Biochemist: The site on this bacterial ribosomal protein is largely helical, with greasy and aromatic side chains set among polar and charged ones. How does a minibinder cover the grease without stranding a charge?

The target sequence is MPVLFLFFPFFVFAEGFERESIKEFIRYLYIAKGSCGELRTQILIAYELQYIDNKDFKFIYDKAKHISSLIANLIKYLKTLKR

The starting binder is DEEEVLKEVEEALKLAKSILELAKAIMSVLASSPFADSPAVKKARPMAEKLYDAAEELVPAVSTLLKTVAPKIVKRKSKKLEKPPEEPEEDEEE

Modelled complex:
């Protein structure tokens, strides 16, 4: 399902009208944050089973964790825009 | 179990790509907004750019990892033909 289609009309008209648009945006960000957690778990399993080395594991795991914190920052900011 | 690891890494790649597509969608919406000069869009734009940059690095890293794992699974498959597992082993927490 194209994510752009869901965001474009609501976000463009968000000023003053669209508390529901901001809520929908935050919902998709939470889904992506969950995907970061799931990705980290999947990579940890591959590492614990010795299919990947420590360098590759650490890079991917830490990058996914960083992305999760960037998403959290954006969610926090968007919540300040809700009325 | 080897096929499960390959499936896990393949799913991880799909998740990384979906995160990148979200970041692209956010950047596109902010760039085309008629509210581009609003404080909200001006503040959100650098946050979205950081997210996009990170996701753009993650996808190739997971893709390269998938290419690394596949040869190791082939070797283990040959050994599996000698003795198929019949019992699941579970680790107990203490």

Structural biologist: It lays two helices along the site. Each variant is compared with the parent sequence, meaning the best design so far. All the structures and shifts in binding are computed, not measured.

Biochemist: Is any binding benefit predicted from I26E+L65F?

Structural biologist: None. It's a large predicted liability. In the parent, binder Ile26 rests on the target's Phe25, and Leu65 on the target's Ile52 and Ile60. The variant has no reliable placement. A charge against an aromatic face or a ring crowding the isoleucines could each be responsible.

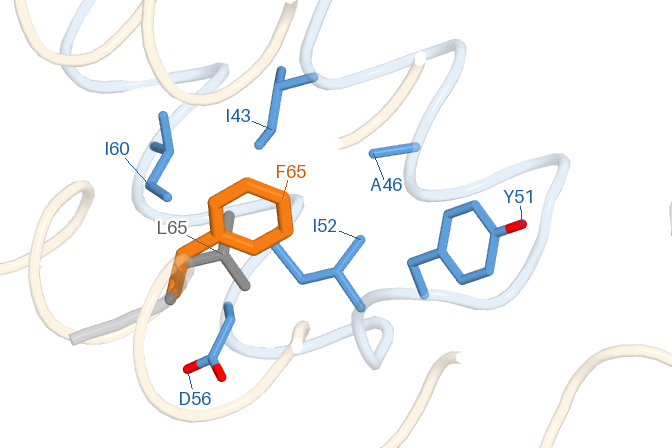
L65F is shown among target Ile52, Asp56 and Ile60, with the old side chain gray, the new one orange and target residues blue. These views use one predicted model apiece and draw its polar contacts as dashes; the text follows the consensus of the predictions, so the two can differ.

Biochemist: Can you tell me whether L22Y improves or worsens predicted binding?

Structural biologist: It worsens it, in the model. Leu22, in the binder's first helix, lies against target Leu29, whereas tyrosine meets target Ala32. Binder Val29 and Phe35 also lose contacts with target Phe8 and Val12. The rigid ring may suit this spot less well than leucine.

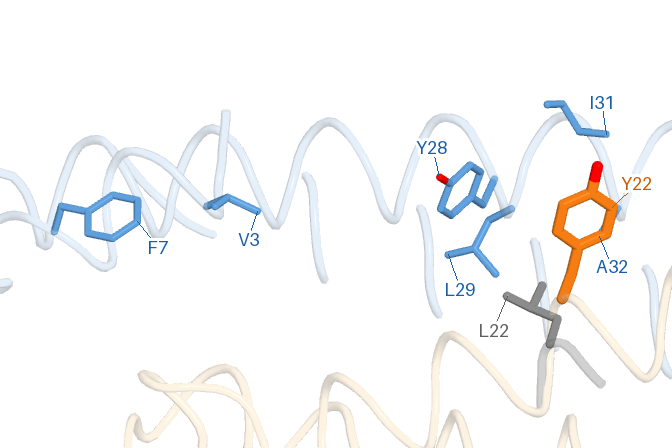
L22Y is shown with target Tyr28, Leu29 and Ala32.

Biochemist: Up, down, or flat: predicted binding after L58F+R76A?

Structural biologist: Far down, with no dependable complex predicted. In the binder's second helix, Leu58 sits against target Lys63 and Ile67, and Arg76 hydrogen-bonds to target Tyr51. Phenylalanine may be too bulky and alanine cannot make that bond, but the effects are inseparable here.

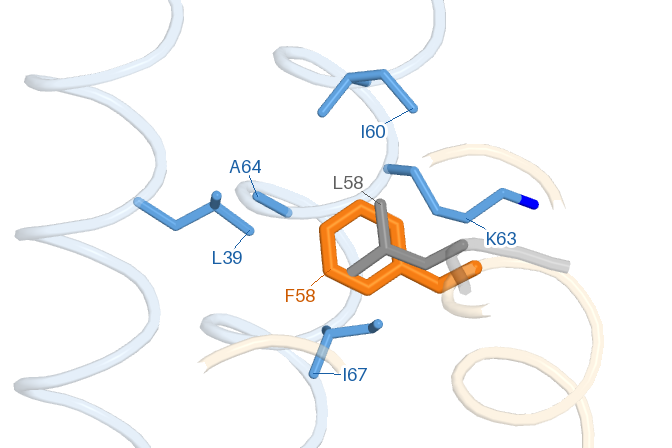
L58F is shown with target Ile60, Lys63 and Ile67.

Biochemist: How would you characterise the impact of I19S on the bound state?

Structural biologist: It is predicted to be greatly destabilised, leaving no trustworthy pose. Binder Ile19 only grazes target Ala32, Ser35, Cys36 and Ile67, so direct contacts hardly explain this. It may fill space between the helices, where a small hydroxyl group would leave a polar cavity.

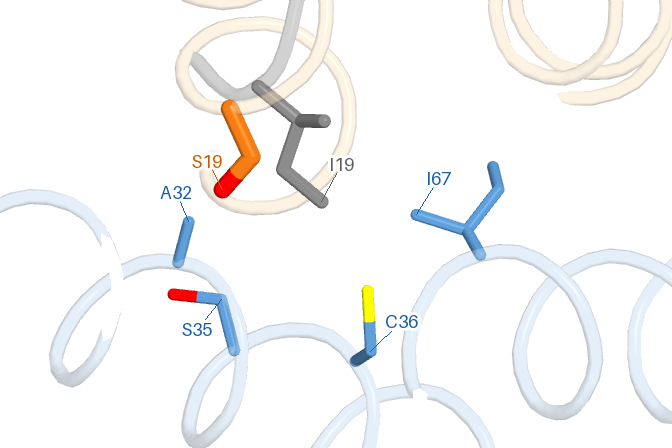
I19S is shown with target Ala32, Ser35, Cys36 and Ile67.

Biochemist: Does A25F+K43M bring any predicted benefit?

Structural biologist: None. It's a predicted liability. Binder Ala25 skims target Leu4, and the much larger phenylalanine merely skims target Phe10. Methionine keeps Lys43's contact with target Tyr77. Binder Val29 loses target Phe8 and binder Met47 loses target Asn73, though I can't say which change is responsible.

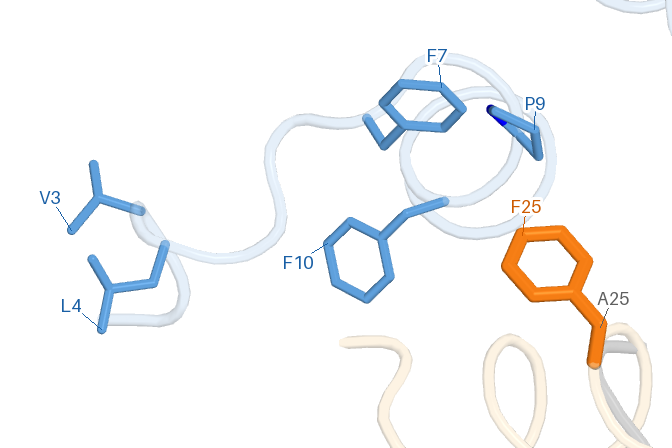
A25F is shown with target Leu4, Phe7 and Phe10.

Biochemist: Does A12G improve or worsen modelled binding?

Structural biologist: Modelled binding worsens. The backbone hydrogen bond from binder position 12 to target Gln42 survives. Binder Leu58 gains target Leu39, while binder Val29 and Phe35 lose target Phe8 and Val12. Glycine's flexibility may loosen the first helix, which alanine supports well.

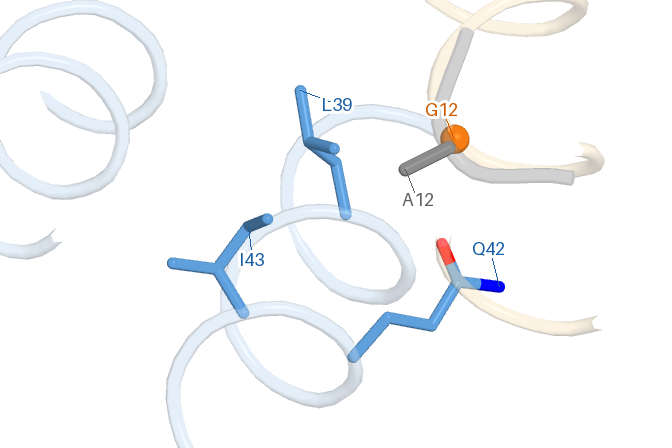
A12G is shown with target Leu39, Gln42 and Ile43.

Biochemist: Is predicted binding up, down, or flat after L58A?

Structural biologist: Sharply down, and the prediction finds no convincing arrangement. A methyl group probably cannot cover target Ile67 and the hydrocarbon stem of target Lys63 as leucine does. This change stands alone, so the loss belongs to binder position 58.

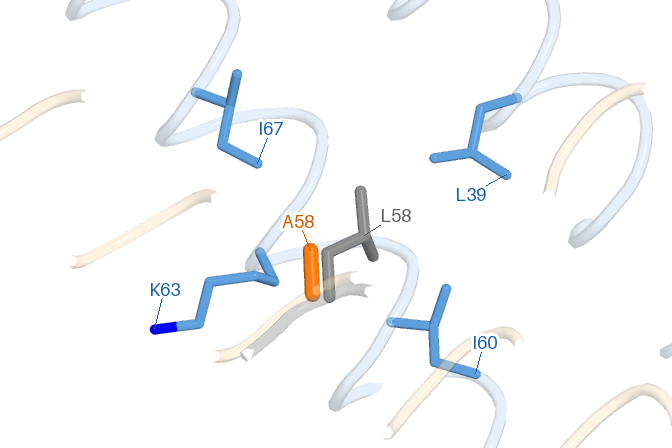
L58A is shown with target Leu39, Ile60, Lys63 and Ile67.

Biochemist: What does E8D+L65K do to the bound state?

Structural biologist: The model has it destabilised. Binder Lys65 keeps leucine's contact with target Ile52, loses target Ile60 and forms a salt bridge with target Asp56. Binder Asp8 still touches target Gln42, but binder Glu11 and Ala12 lose their links to it, and Glu11 approaches the like charge of target Glu38. The new salt bridge apparently doesn't cover the costs.

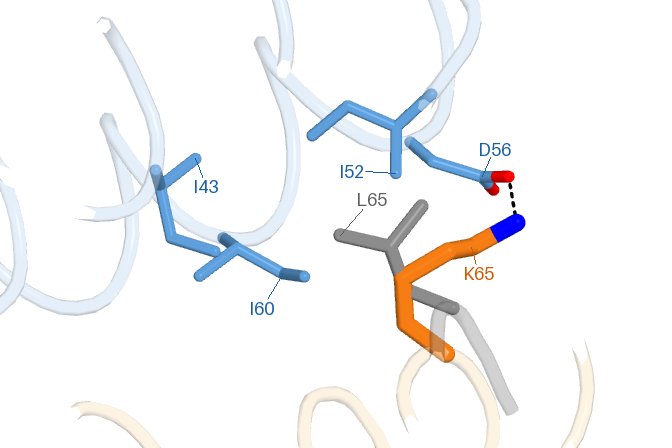
L65K is shown with target Ile52, Asp56 and Ile60.

Biochemist: Any predicted binding benefit from K50E?

Structural biologist: Yes, a predicted benefit, and this becomes the parent sequence. Both side chains lie against target Leu70. Binder Leu51 gains target Ile67, while binder Phe35 loses target Val12. No new salt bridge appears, so the contacts give no clear reason. Shedding the positive charge may help.

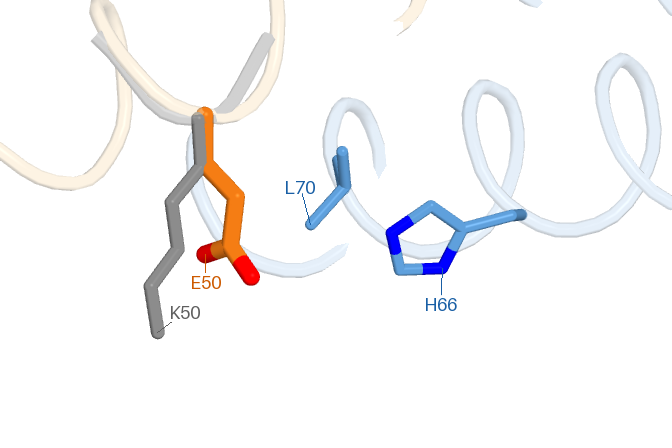
K50E is shown with target His66 and Leu70.

Biochemist: Can you tell me whether K43N+L65A improves or worsens predicted binding?

Structural biologist: It improves it, by prediction, and both changes join K50E in the parent. Binder Asn43 retains the contact with target Tyr77. Ala65 only brushes target Ile43, Ile52 and Ile60, and binder Val69 gains contact with target Tyr51. A smaller residue might let the helix settle, but this pair alone can't assign credit.

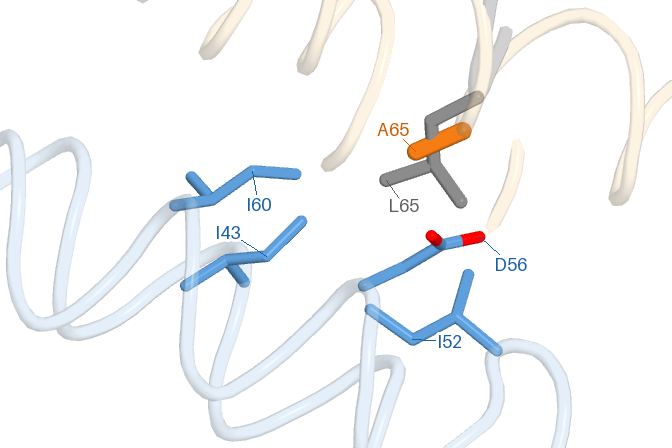
L65A is shown with target Ile43, Ile52 and Ile60.

Biochemist: Up, down, or flat: modelled binding after E8A+V41I?

Structural biologist: Flat in the model, so the parent stays. Binder Ala8 touches target Gln42 as glutamate does, though the backbone bond from binder Ala12 to that glutamine goes. Neither valine nor isoleucine at binder position 41 makes lasting contact with the target.

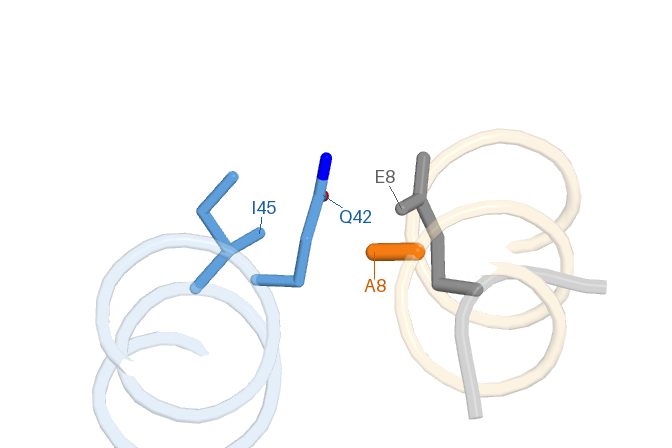
E8A is shown with target Gln42 and Ile45.

Biochemist: How would you characterise the impact of L22K+K72L on the bound state?

Structural biologist: It is predicted to be destabilised. Binder Leu22 lies against target Tyr28 and Leu29; lysine keeps Tyr28 but trades Leu29 for Ile31 and Ala32, bringing charge into greasy surroundings. Binder Lys72 hydrogen-bonds to the backbone of target Tyr51, which leucine cannot do. Either change could cost something.

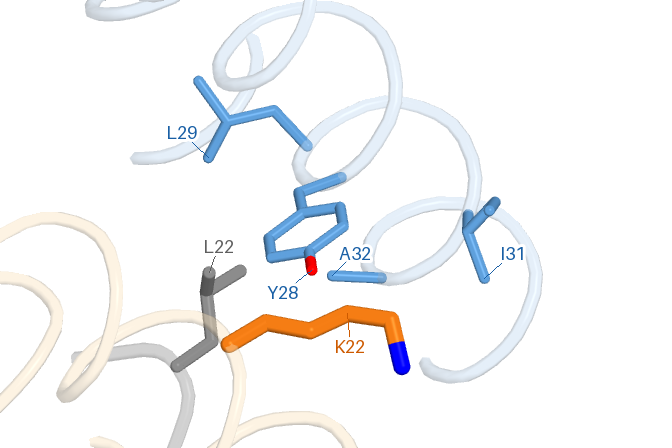
L22K is shown with target Tyr28, Leu29, Ile31 and Ala32.

Biochemist: Is any benefit expected from V5I+P39W?

Structural biologist: No benefit and no harm is predicted, although the pose shifts. Binder Ile5 meets the same target residues as valine: Ala46, Leu49 and Tyr51. Binder Trp39, like proline, scarcely reaches target Tyr77. The added bulk finds no new partners, and the parent stays.

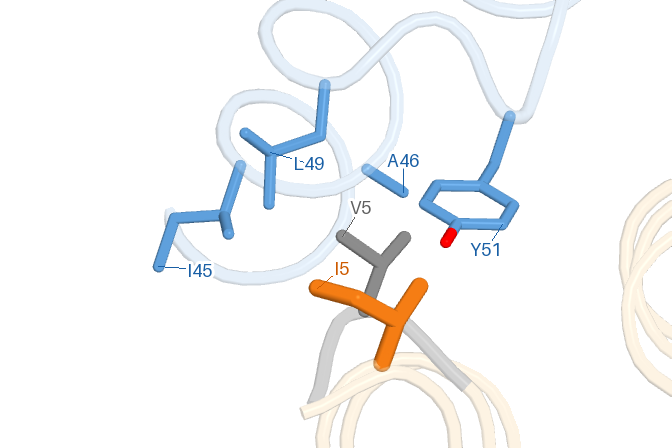
V5I is shown with target Ala46, Leu49 and Tyr51.

Biochemist: Does E2D make predicted binding better or worse?

Structural biologist: Neither; the prediction looks neutral, so it isn't kept. Aspartate preserves binder Glu2's contact with target Tyr51 and adds a hydrogen bond. At the helix tip, that bond may simply replace one to water.

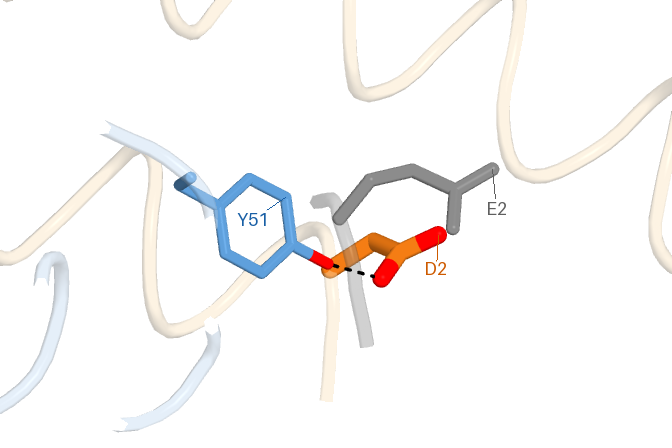
E2D is shown with target Tyr51.

Biochemist: Up, down, or flat: predicted binding after E2D+N43K?

Structural biologist: Flat, as modelled, and the parent stands. Binder Asp2 again bonds to target Tyr51, and the restored Lys43 touches target Tyr77 as asparagine does. Since E2D alone is neutral, reverting position 43 seems to cost nothing. That points to L65A as the source of the earlier gain.

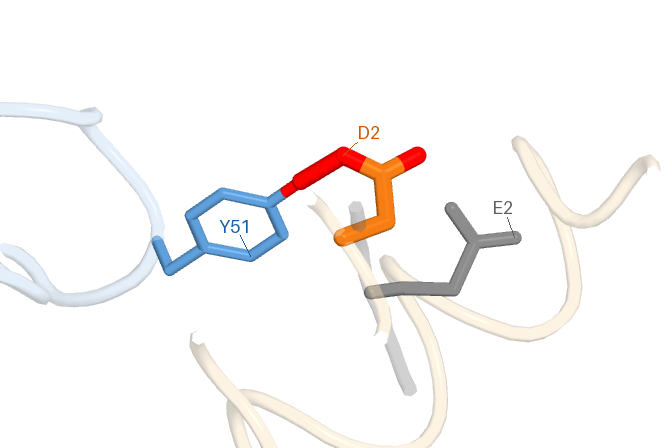
E2D is shown beside target Tyr51 in the paired variant.

Biochemist: How does E8A by itself affect the bound state?

Structural biologist: It is predicted to be essentially unaltered, so the parent keeps glutamate. Contact with target Gln42 persists, binder Ala12 again loses its backbone bond, and binder Phe35 regains target Val12. Neither the acid nor that bond appears essential.

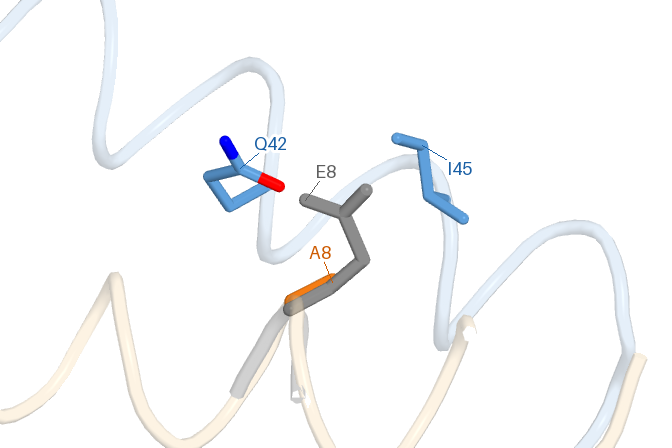
E8A is shown with target Gln42 and Ile45.

Biochemist: Any predicted binding benefit from E2Q?

Structural biologist: No benefit, no harm, in the model, and no new parent. Glutamine leans on target Tyr51 just as glutamate does, suggesting that charge matters little at binder position 2.

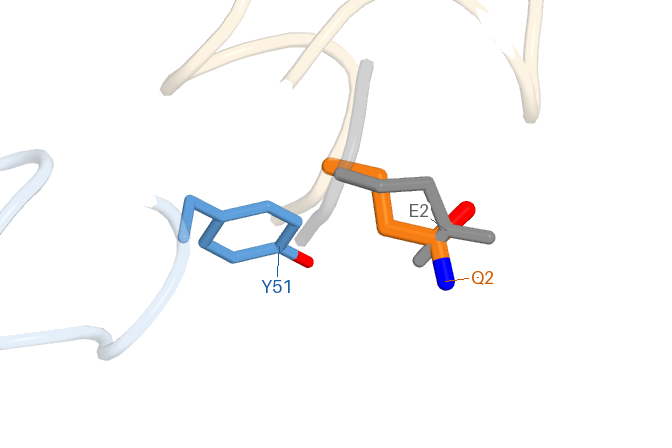
E2Q is shown with target Tyr51.

Biochemist: Can you tell me whether E8D+I19T improves or worsens modelled binding?

Structural biologist: It worsens it greatly, by prediction. Binder Asp8 still meets target Gln42. Binder Ile19 sits against target Ser35 in this parent, whereas threonine only grazes target Ala32, Cys36 and Ile67. New contacts elsewhere, with target Phe25, Leu29 and Leu39, don't compensate. Given the serine result, I suspect the smaller, polar residue at 19, although E8D is never tested alone.

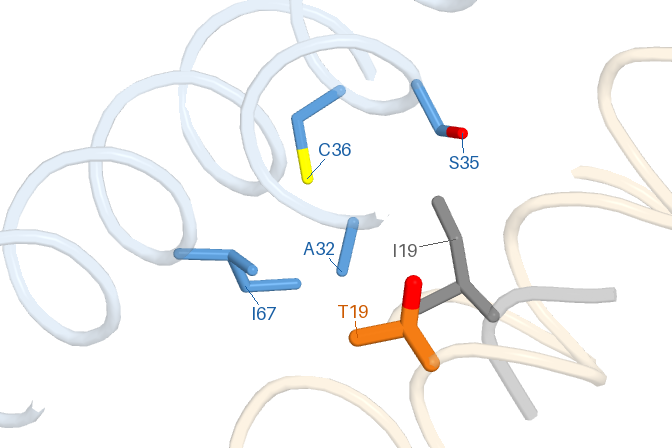
I19T is shown with target Ala32, Ser35, Cys36 and Ile67.

Biochemist: Is predicted binding up, down, or flat after L15S+E50M?

Structural biologist: Flat in the prediction, so neither is kept. Binder Leu15 spans target Ser35, Glu38 and Leu39; serine retains only Leu39. Binder Met50 lies on target Leu70 as glutamate does, and binder Ala40 loses its backbone bond to target Tyr77. Both positions may be tolerant, or a gain could be masking a loss.

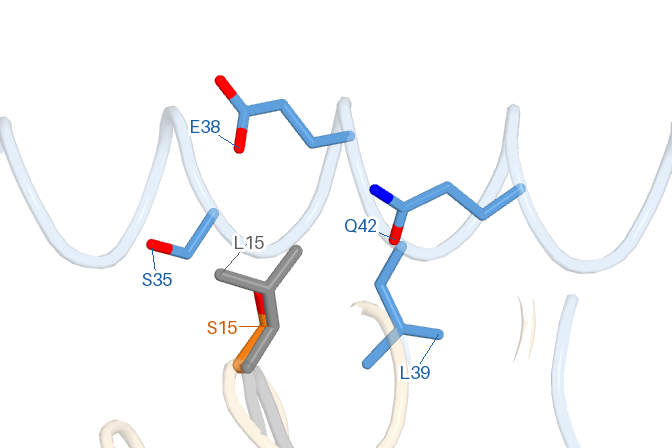
L15S is shown with target Ser35, Glu38 and Leu39.

Biochemist: Which design comes out best overall?

Structural biologist: The one carrying K43N+K50E+L65A. Its predicted binding is far better than the starting binder's, and its interface is modelled with confidence.

Its sequence is DEEEVLKEVEEALKLAKSILELAKAIMSVLASSPFADSPAVKNARPMAEELYDAAEELVPAVSTALKTVAPKIVKRKSKKLEKPPEEPEEDEEE

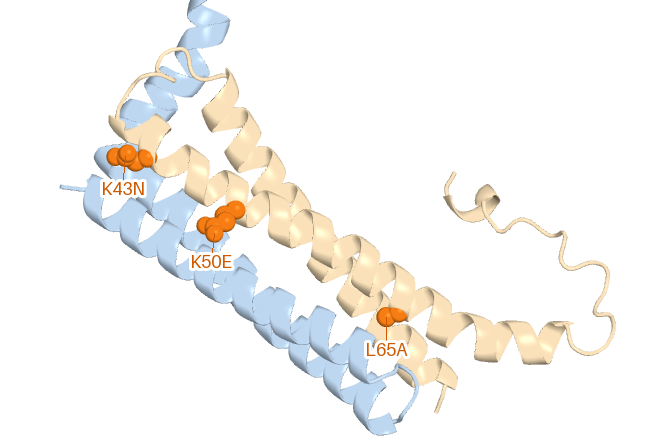
The final complex is shown with the target pale blue, the binder pale orange and the side chains that differ from the start as orange spheres.

Biochemist: So what does this target want from a binder?

Structural biologist: The predictions favor two helices presenting well-fitted aliphatic side chains. The clearest cases are binder Leu58, against target Ile60, Lys63 and Ile67; Ile19, by target Ser35; and Leu22, against target Tyr28 and Leu29. Binder Ile26, Met47 and Leu51 extend that surface over target Phe25, Leu74 and Ile71, and binder Val5 and Val69 flank target Tyr51, though none of these is tested alone.

They also favor glutamate over lysine at binder position 50 and, by inference, a small residue at 65. The modelled polar links include binder Glu57 to target Lys63 and binder Lys72 to the backbone of target Tyr51. Binder positions 2, 8 and 43 appear to leave some choice.

They disfavor shrinking Leu58, small polar residues at 19, tyrosine at 22 and glycine at 12. An extra hydrogen bond or salt bridge is no assurance of better predicted binding; on this site, the fit of the nonpolar side chains seems to count for more.